Nanobody variants against the Actinomycetes mini-circle protein

The target, mini-circle protein from Actinomycetes: MHRREDRPVNELENLRRWLDDLRATVERKADGLTAEQLAARSTPPSSLSILGLVRHLAQMEHYWFVLTLSRADEPQLYVADGDWDAQFRDAVADQAVVDEAFETWRAVRVRADAVLDRLEPGDLEFVWDADDRTGSVRGALTQVLYEYARHAGHLDLLREAIDGQTGE

The starting nanobody (VHH): QVQLVESGGGVVQPGRSLRLSCAASGFTFERYELGWYRQAPGKQRELVASILVSLDVINYADSVKGRFTISRDNSKNTMYLQMNSLKPEDTAVYYCATLITVGDKAEYYWGQGTQVTVSS

Modelled complex:
């Protein structure tokens, strides 16, 4: 495990380092698997799959960073007409679906980073809904981190059930 | 040094309009969050409208949505608040503010305020 840079960091940079670490974890937990393995619901009775979670995390980065923070006038990635289950239901064992999901996830990370690169550290304080813990720049960023951290735990168990890989 | 100077307050009847101005100096105007706040007698200071300048995102308090418009003119280092359909509840001292990054911390800087009084 390589050590991160040791220079002092502000809160924004620290949160972004965690985001990058968690993105890398998702890459590792999906690496080297077939389309069948990626789509496998390997921890029944749960309907979660590694592929479904990649689609979900792409959707979360898009929603929070691209649509919510930057106010882009664009459609959702994997949610149509309010159907949030589609991101998992459509994560099927088809190489074209796998390739699309990873291409989209990696592309949305680039777009998200472009939005985050524009922020000043003090922008974390900006609030658009004081009654909602995700109604601020800090809130949106921590919500995406929450999604990644929670689902990284799911990925650990899904991967172990597929081929016995453990570790973070 | 950071300076913010509000102007444009006054006494008006309900339903009328006022335009507040905030002349800014001593910082990069196009870089840092800008906002209007207000404080009514006996109440805490509250957000009215703000601009997340980095992403050009505007937020309004629910009580002023549709009636107030925040804007800015970067060439004049001036922020504005257009206040339409004024109500007695809008009576307050109005402050402009900016949130500037100093080292690894963000700090608010405030103007002295301008009085707005809406009365019949």
């Amino acid at each position: 495990m390589h050590r991160r840079e040791d220079r002092p960091v502000n809160e924004l940079e620290n949160l972004r380092r965690w985001l990058d670490d968690l993105r890398a974890t998702v890459e590792r937990k999906a690496d080297g698997l077939t389309a069948e393995q990626l789509a496998a619901r390997s921890t029944p009775p749960s309907s979660l799959s590694i592929l479904g979670l990649v689609r979900h995390l792409a959707q979360m980065e898009h929603y929070w960073f691209v649509l919510t923070l930057s106010r882009a006038d664009e459609p959702q990635l994997y949610v149509a007409d309010g159907d949030w289950d589609a991101q998992f239901r459509d994560a099927v064992a088809d190489q074209a679906v796998v390739d699309e999901a990873f291409e989209t996830w990696r592309a949305v990370r680039v777009r998200a980073d472009a939005v985050l690169d524009r922020l000043e550290p003090g922008d974390l304080e900006f609030v658009w809904d004081a009654d909602d813990r995700t109604g601020s720049v800090r809130g949106a960023l921590t919500q995406v981190l929450y999604e990644y951290a929670r689902h990284a735990g799911h990925l650990d168990l899904l991967r172990e059930a597929i081929d016995g890989q453990t570790g973070e | 040094q950071v300076q913010l100077v509000e102007s444009g307050g006054g006494v008006v009847q309900p339903g009328r309009s006022l335009r507040l101005s905030c002349a800014a100096s001593g910082f990069t105007f196009e870089r840092y969050e800008l906002g209007w706040y207000r404080q009514a007698p006996g109440k805490q200071r509250e957000l009215v409208a703000s601009i997340l300048v980095s992403l050009d995102v505007i937020n309004y308090a629910d009580s002023v949505k549709g009636r107030f418009t925040i804007s800015r003119d970067n060439s004049k280092n001036t922020m504005y608040l257009q206040m339409n359909s004024l109500k007695p509840e809008d009576t307050a001292v109005y402050y402009c503010a900016t949130l500037i990054t100093v080292g690894d911390k963000a700090e608010y800087y405030w103007g002295q305020g301008t009085q707005v009084t809406v009365s019949s």

The starting design sits on target helices and loops around Leu69 to Arg71 and Val115 to Trp128. This surface mixes aliphatic and aromatic side chains with arginines and the acidic Glu120, Asp123 and Glu125. All structures and outcomes here are predicted, not measured. Numbering is sequential along each chain and follows no antibody scheme. Edits are always in the binder, and each variant is compared with the baseline, the best design up to that point.

Variant 1 changes leucine 55 to threonine and aspartate 104 to tyrosine. Leu55, in CDR2, nestles among target Leu69, Val115, Arg118 and Leu119, while Asp104, in CDR3, only grazes target Asn10. Predicted affinity decreases sharply, and no reliable binding mode emerges. Threonine is probably too short and polar for the largely hydrophobic patch, although the tyrosine may also contribute.

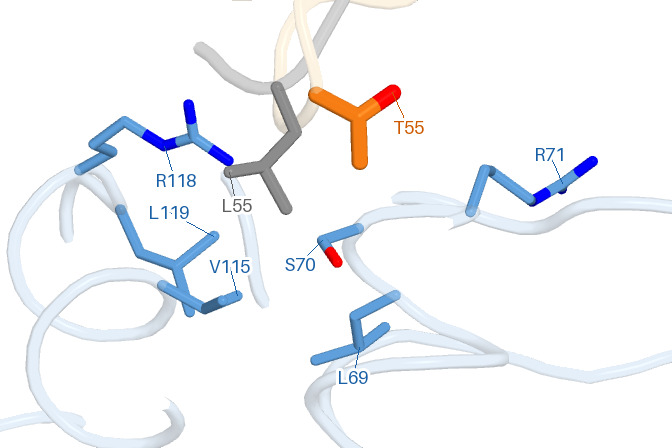
Leucine 55 to threonine, with the old side chain gray, the new one orange, and target Leu69, Val115, Arg118 and Leu119 blue. Dashes in these pictures mark polar contacts in a single prediction; the discussion ignores those that don't recur across predictions.

Variant 2 changes leucine 52 to phenylalanine and threonine 101 to serine. In CDR2, Leu52 rests against target Asp123 and Phe126. In CDR3, Thr101 touches target Pro121 and hydrogen-bonds to the backbone of target Gly122. The pair is computed to be strongly unfavorable. The binder's placement becomes uncertain, so contacts cannot show whether the added ring or the missing methyl group matters more.

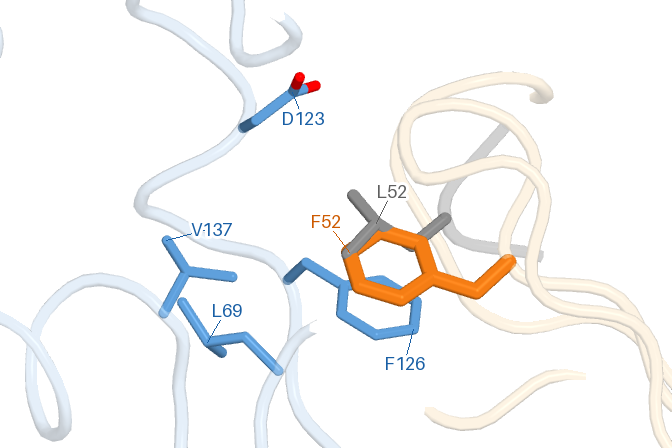
Leucine 52 to phenylalanine, near target Leu69, Asp123, Phe126 and Val137.

Variant 3 combines glutamate 33 to asparagine, in CDR1, with leucine 52 to phenylalanine. Both original residues touch target Phe126, and Leu52 also meets target Asp123. This combination is expected to enhance affinity greatly and becomes the baseline. Asn33 keeps the Phe126 contact and hydrogen-bonds to Asp123, while Phe52 additionally reaches target Leu119 and Val137. The binder shifts, bringing its Leu47, Ser50 and Val57 against target Trp128, Phe126 and Ser70, respectively. It gives up the salt bridge from its Arg31 to target Glu120 and the backbone hydrogen bond from its Ser54 to target Arg118. A neutral amide plausibly relieves repulsion near the target's Asp123, though neither edit is tested alone.

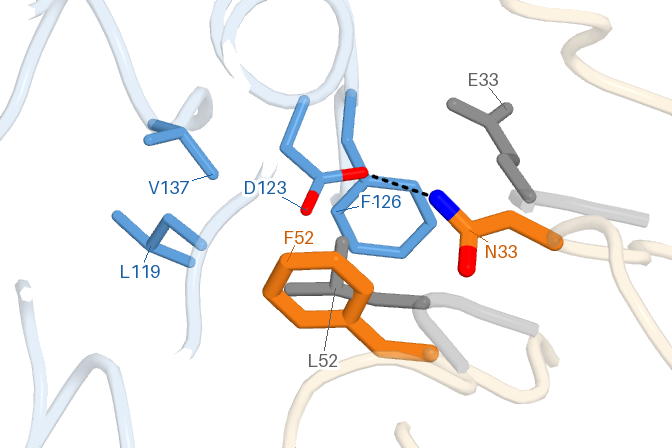
Leucine 52 to phenylalanine and glutamate 33 to asparagine, with target Leu119, Asp123, Phe126 and Val137.

Variant 4 changes isoleucine 51 to leucine and phenylalanine 52 to tyrosine. Ile51 has no persistent target contact, whereas Phe52 lies against target Leu119, Asp123, Phe126 and Val137. A large decrease in predicted affinity follows, with no well-defined complex. The new hydroxyl may be costly to bury among hydrophobic groups, or Leu51 may disturb CDR2.

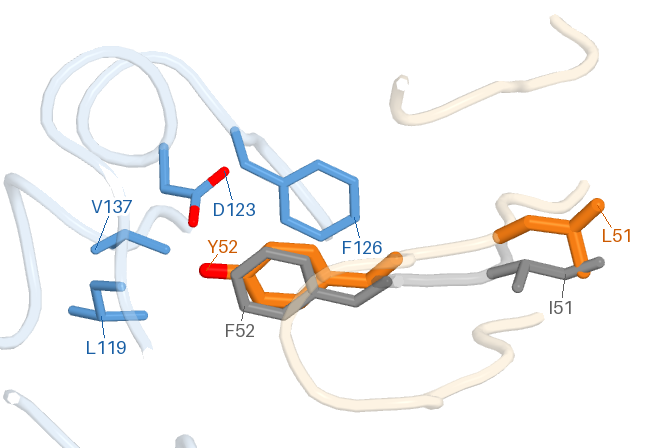
Phenylalanine 52 to tyrosine and isoleucine 51 to leucine, with target Leu119, Asp123, Phe126 and Val137.

Variant 5 makes two CDR3 edits, alanine 106 to tyrosine and tyrosine 108 to leucine. Ala106 touches target Gly122 and Glu125, and Tyr108 hydrogen-bonds to the backbone of target Val127. The edits are expected to reduce affinity substantially. Tyr106 keeps alanine's partners, but Leu108 makes no lasting contact. Binder Leu99 also loses target Phe126, and binder Thr101 loses target Gly122. The missing hydrogen bond and looser CDR3 packing are likely causes.

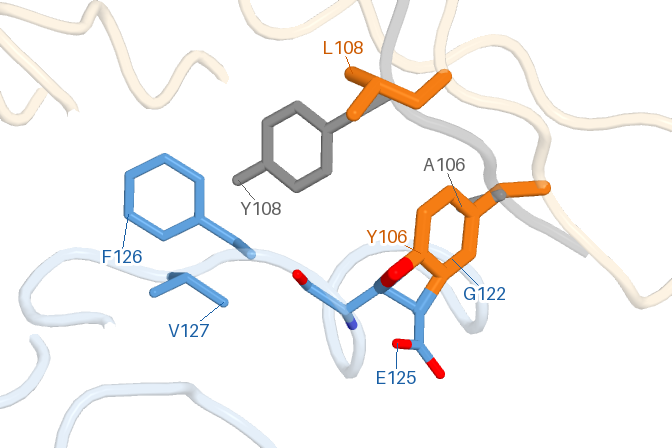
Alanine 106 to tyrosine and tyrosine 108 to leucine, with target Gly122, Glu125, Phe126 and Val127.

Variant 6 changes phenylalanine 52 to glutamate and leucine 55 to phenylalanine. Both old side chains touch target Leu119, with Phe52 also beside target Asp123 and Phe126. The result is computed to be highly unfavorable, and the binder has no dependable position. Glutamate could repel Asp123, and a rigid ring may not fit the space Leu55 occupies.

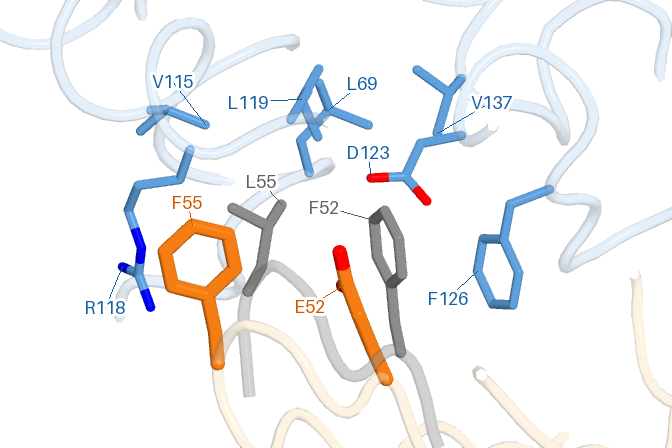
Leucine 55 to phenylalanine and phenylalanine 52 to glutamate, overlaid on the baseline pose near target Leu69, Leu119, Asp123 and Phe126.

Variant 7 changes valine 57 to aspartate and tyrosine 108 to phenylalanine. Val57, in CDR2, contacts target Ser70 and Arg71, and Tyr108 bonds to the target's Val127 backbone. Predicted affinity decreases steeply, leaving the binding geometry unresolved. Any attraction between aspartate and Arg71 apparently fails to offset the loss of valine's packing, tyrosine's hydroxyl, or both.

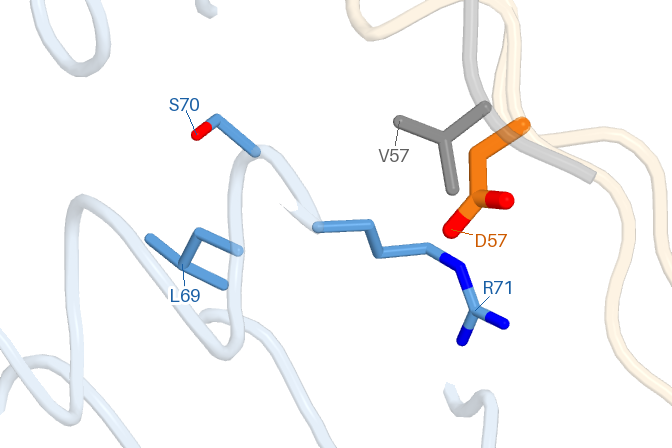
Valine 57 to aspartate, beside target Leu69, Ser70 and Arg71.

Variant 8 changes leucine 34 to serine and phenylalanine 52 to leucine. Leu34, in CDR1, has no regular target partner, while Phe52 meets target Leu119, Asp123, Phe126 and Val137. The pair is computed to be favorable, and both edits are carried forward. Leu52 retains only Asp123 and Phe126, and Ser34 makes no steady contact. Binder Ser54 regains its backbone hydrogen bond to target Arg118, while binder Thr101 loses target Gly122. The smaller leucine may let CDR2 settle better, but an indirect effect of Ser34 cannot be excluded.

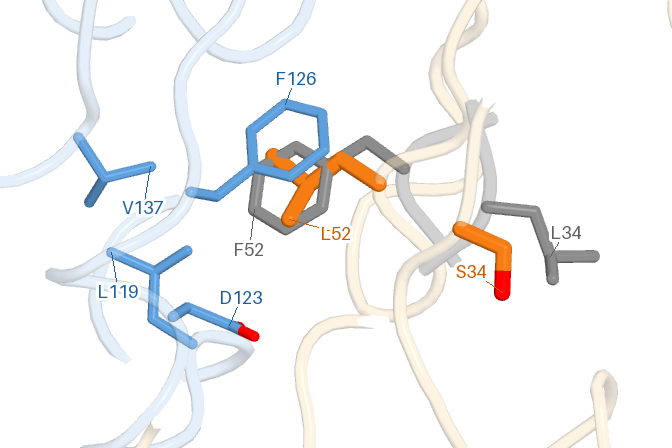
Phenylalanine 52 to leucine and leucine 34 to serine, with target Leu119, Asp123, Phe126 and Val137.

Variant 9 changes serine 54 to tyrosine and leucine 55 to serine. Both old residues form backbone hydrogen bonds with target Arg118. Ser54 also bonds to target Asp123, and Leu55 covers the patch around target Leu69. These edits are expected to reduce affinity severely, and no convincing complex forms. Tyrosine probably cannot reproduce serine's close polar contact, while Ser55 would leave the patch uncovered.

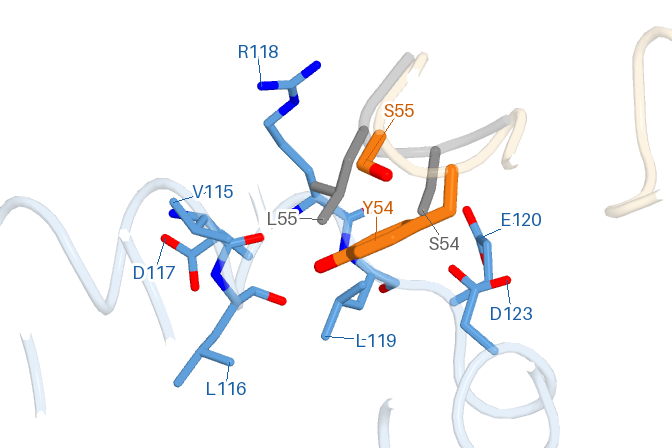
Serine 54 to tyrosine and leucine 55 to serine, overlaid on the baseline pose near target Val115, Arg118, Leu119 and Asp123.

Variant 10 pairs serine 54 to glutamate with alanine 106 to tyrosine. Ser54 bonds to target Arg118 and Asp123, and Ala106 sits against target Gly122 and Glu125. Predicted affinity decreases markedly, with the binder's orientation in doubt. A carboxylate beside Asp123 would likely be repelled, although the bulky tyrosine may share responsibility.

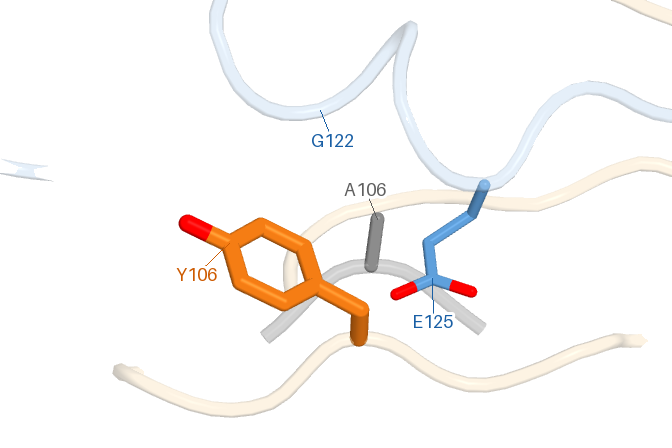
Alanine 106 to tyrosine, overlaid on the baseline pose beside target Gly122 and Glu125.

Variant 11 changes serine 50 to phenylalanine, in CDR2, and leucine 99 to arginine, in CDR3. Both old residues touch target Phe126, and Leu99 also touches target Glu125. The pair is computed to be very unfavorable and yields no trustworthy arrangement. Crowding around Phe126 may outweigh any attraction between arginine and Glu125.

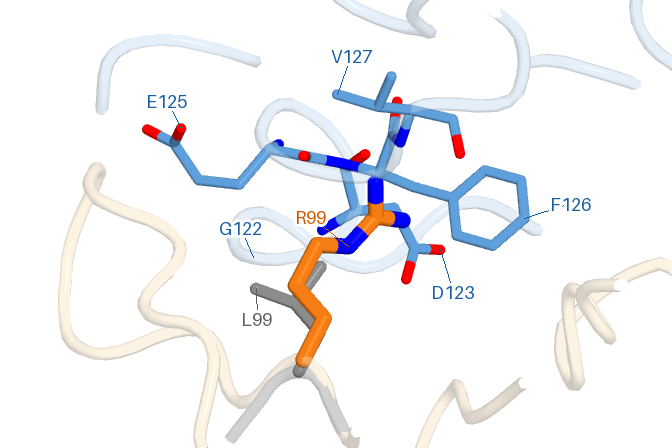
Leucine 99 to arginine, overlaid on the baseline pose near target Asp123, Glu125 and Phe126.

Variant 12 changes serine 50 to arginine and tyrosine 108 to arginine. Ser50 abuts target Phe126, and Tyr108 bonds to the adjacent Val127 backbone. A large reduction in affinity is expected, and the interface is no longer well defined. Long, charged side chains seem poorly suited to this hydrophobic target loop.

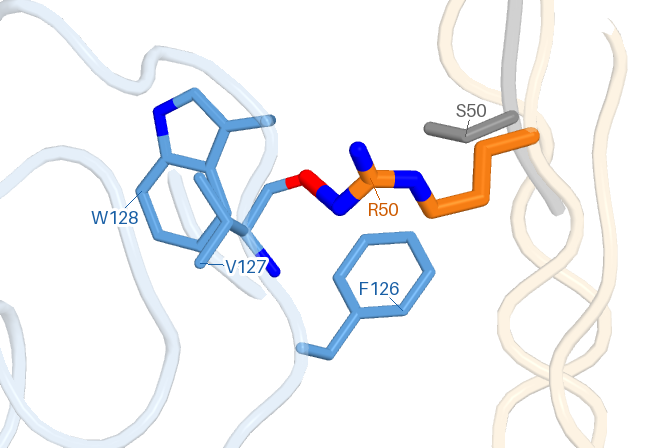
Serine 50 to arginine, beside target Phe126, Val127 and Trp128.

Variant 13 changes asparagine 33 to arginine and leucine 99 to glutamine. Asn33 bonds to target Asp123, Leu99 touches target Glu125, and both flank target Phe126. Predicted affinity decreases greatly, without a reliable placement. Arginine may be too long despite its complementary charge, and glutamine would offer the ring a more polar surface.

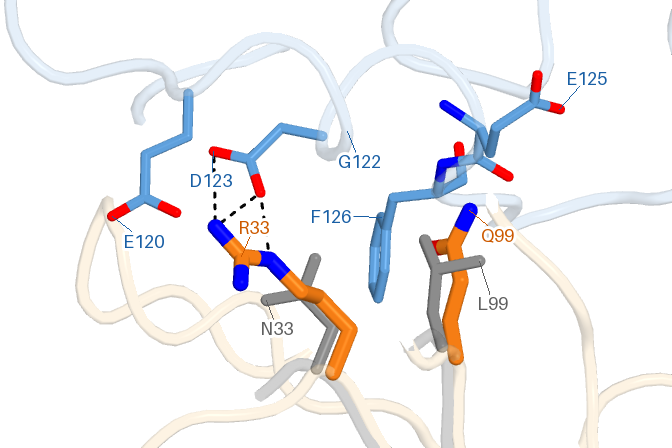
Asparagine 33 to arginine and leucine 99 to glutamine, with target Asp123, Glu125 and Phe126.

Variant 14 changes leucine 55 to tyrosine and alanine 106 to valine. Leu55 contacts target Leu69, Val115, Arg118 and Leu119, and Ala106 meets target Gly122 and Glu125. Together the edits are computed to be strongly unfavorable. The complex is too uncertain to interpret, but either enlargement could overfill a close fit.

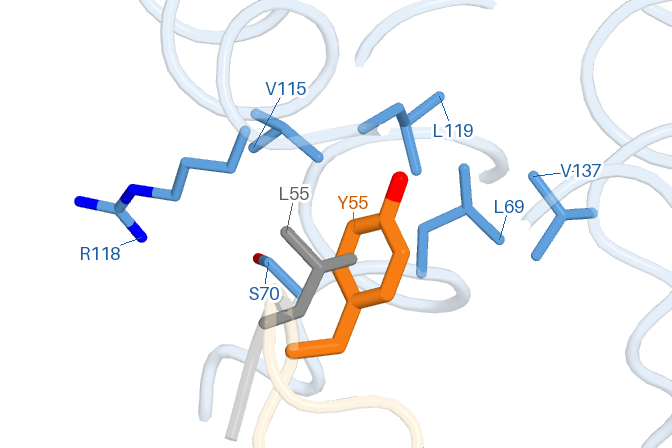
Leucine 55 to tyrosine, among target Leu69, Val115, Arg118 and Leu119.

Variant 15 changes isoleucine 51 to valine and asparagine 59 to phenylalanine, both in CDR2. Ile51 only brushes target Phe126, while Asn59 hydrogen-bonds to target Arg71 and touches target Trp128. Predicted affinity increases, and both edits are kept. Val51 remains peripheral, whereas Phe59 lies against Arg71, Phe126 and Trp128. Aromatic packing probably outweighs both the lost hydrogen bond and a new approach of binder Lys65 to the like-charged Arg71, though the two edits are not separated.

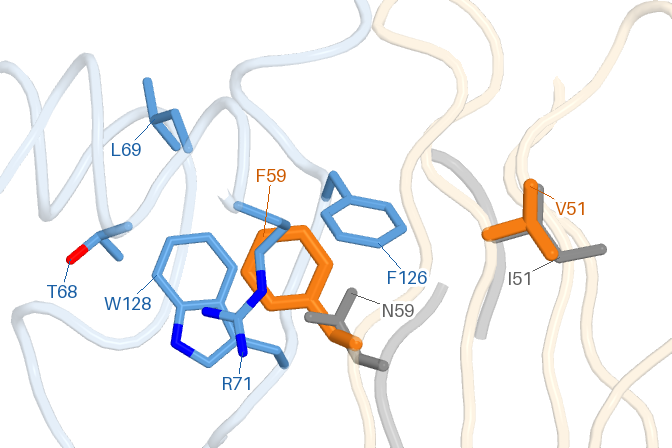
Asparagine 59 to phenylalanine and isoleucine 51 to valine, with target Arg71, Phe126 and Trp128.

Variant 15 is the best design overall, with predicted affinity far above that of the start. It differs from the start by Asn33, Ser34, Val51 and Phe59, with position 52 back at leucine.

The final sequence: QVQLVESGGGVVQPGRSLRLSCAASGFTFERYNSGWYRQAPGKQRELVASVLVSLDVIFYADSVKGRFTISRDNSKNTMYLQMNSLKPEDTAVYYCATLITVGDKAEYYWGQGTQVTVSS

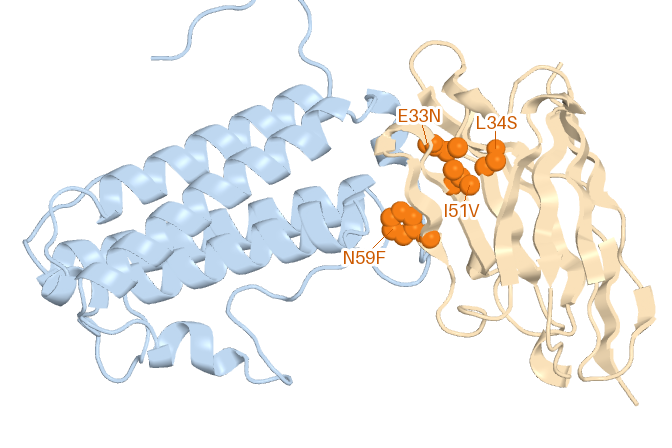
The final complex, with the target pale blue, the binder pale orange and side chains that differ from the start as orange spheres.

The predictions favor a binder that surrounds target Phe126 and Trp128 with fitted, uncharged side chains. These are a small Ser50, leucines at 52, 99 and framework position 47, and an aromatic ring at 59. Target Asp123 is best served by short, neutral hydrogen-bond donors at binder positions 33 and 54. Binder Leu55 covers the patch around target Leu69 and Leu119, and Val57 meets target Ser70 and Arg71. In CDR3, the favored residues are a compact Ala106 and a Tyr108 able to bond to the target's backbone.

Because every variant carries paired edits, preferences at single positions remain inferences. Within that limit, the predictions argue against acidic residues at binder positions 33, 52, 54 and 57, and against arginine at 33, 50, 99 and 108. They also disfavor extra bulk at 50, 54 and 106, loss of the hydroxyl at 108, and either small polar or aromatic replacements for Leu55.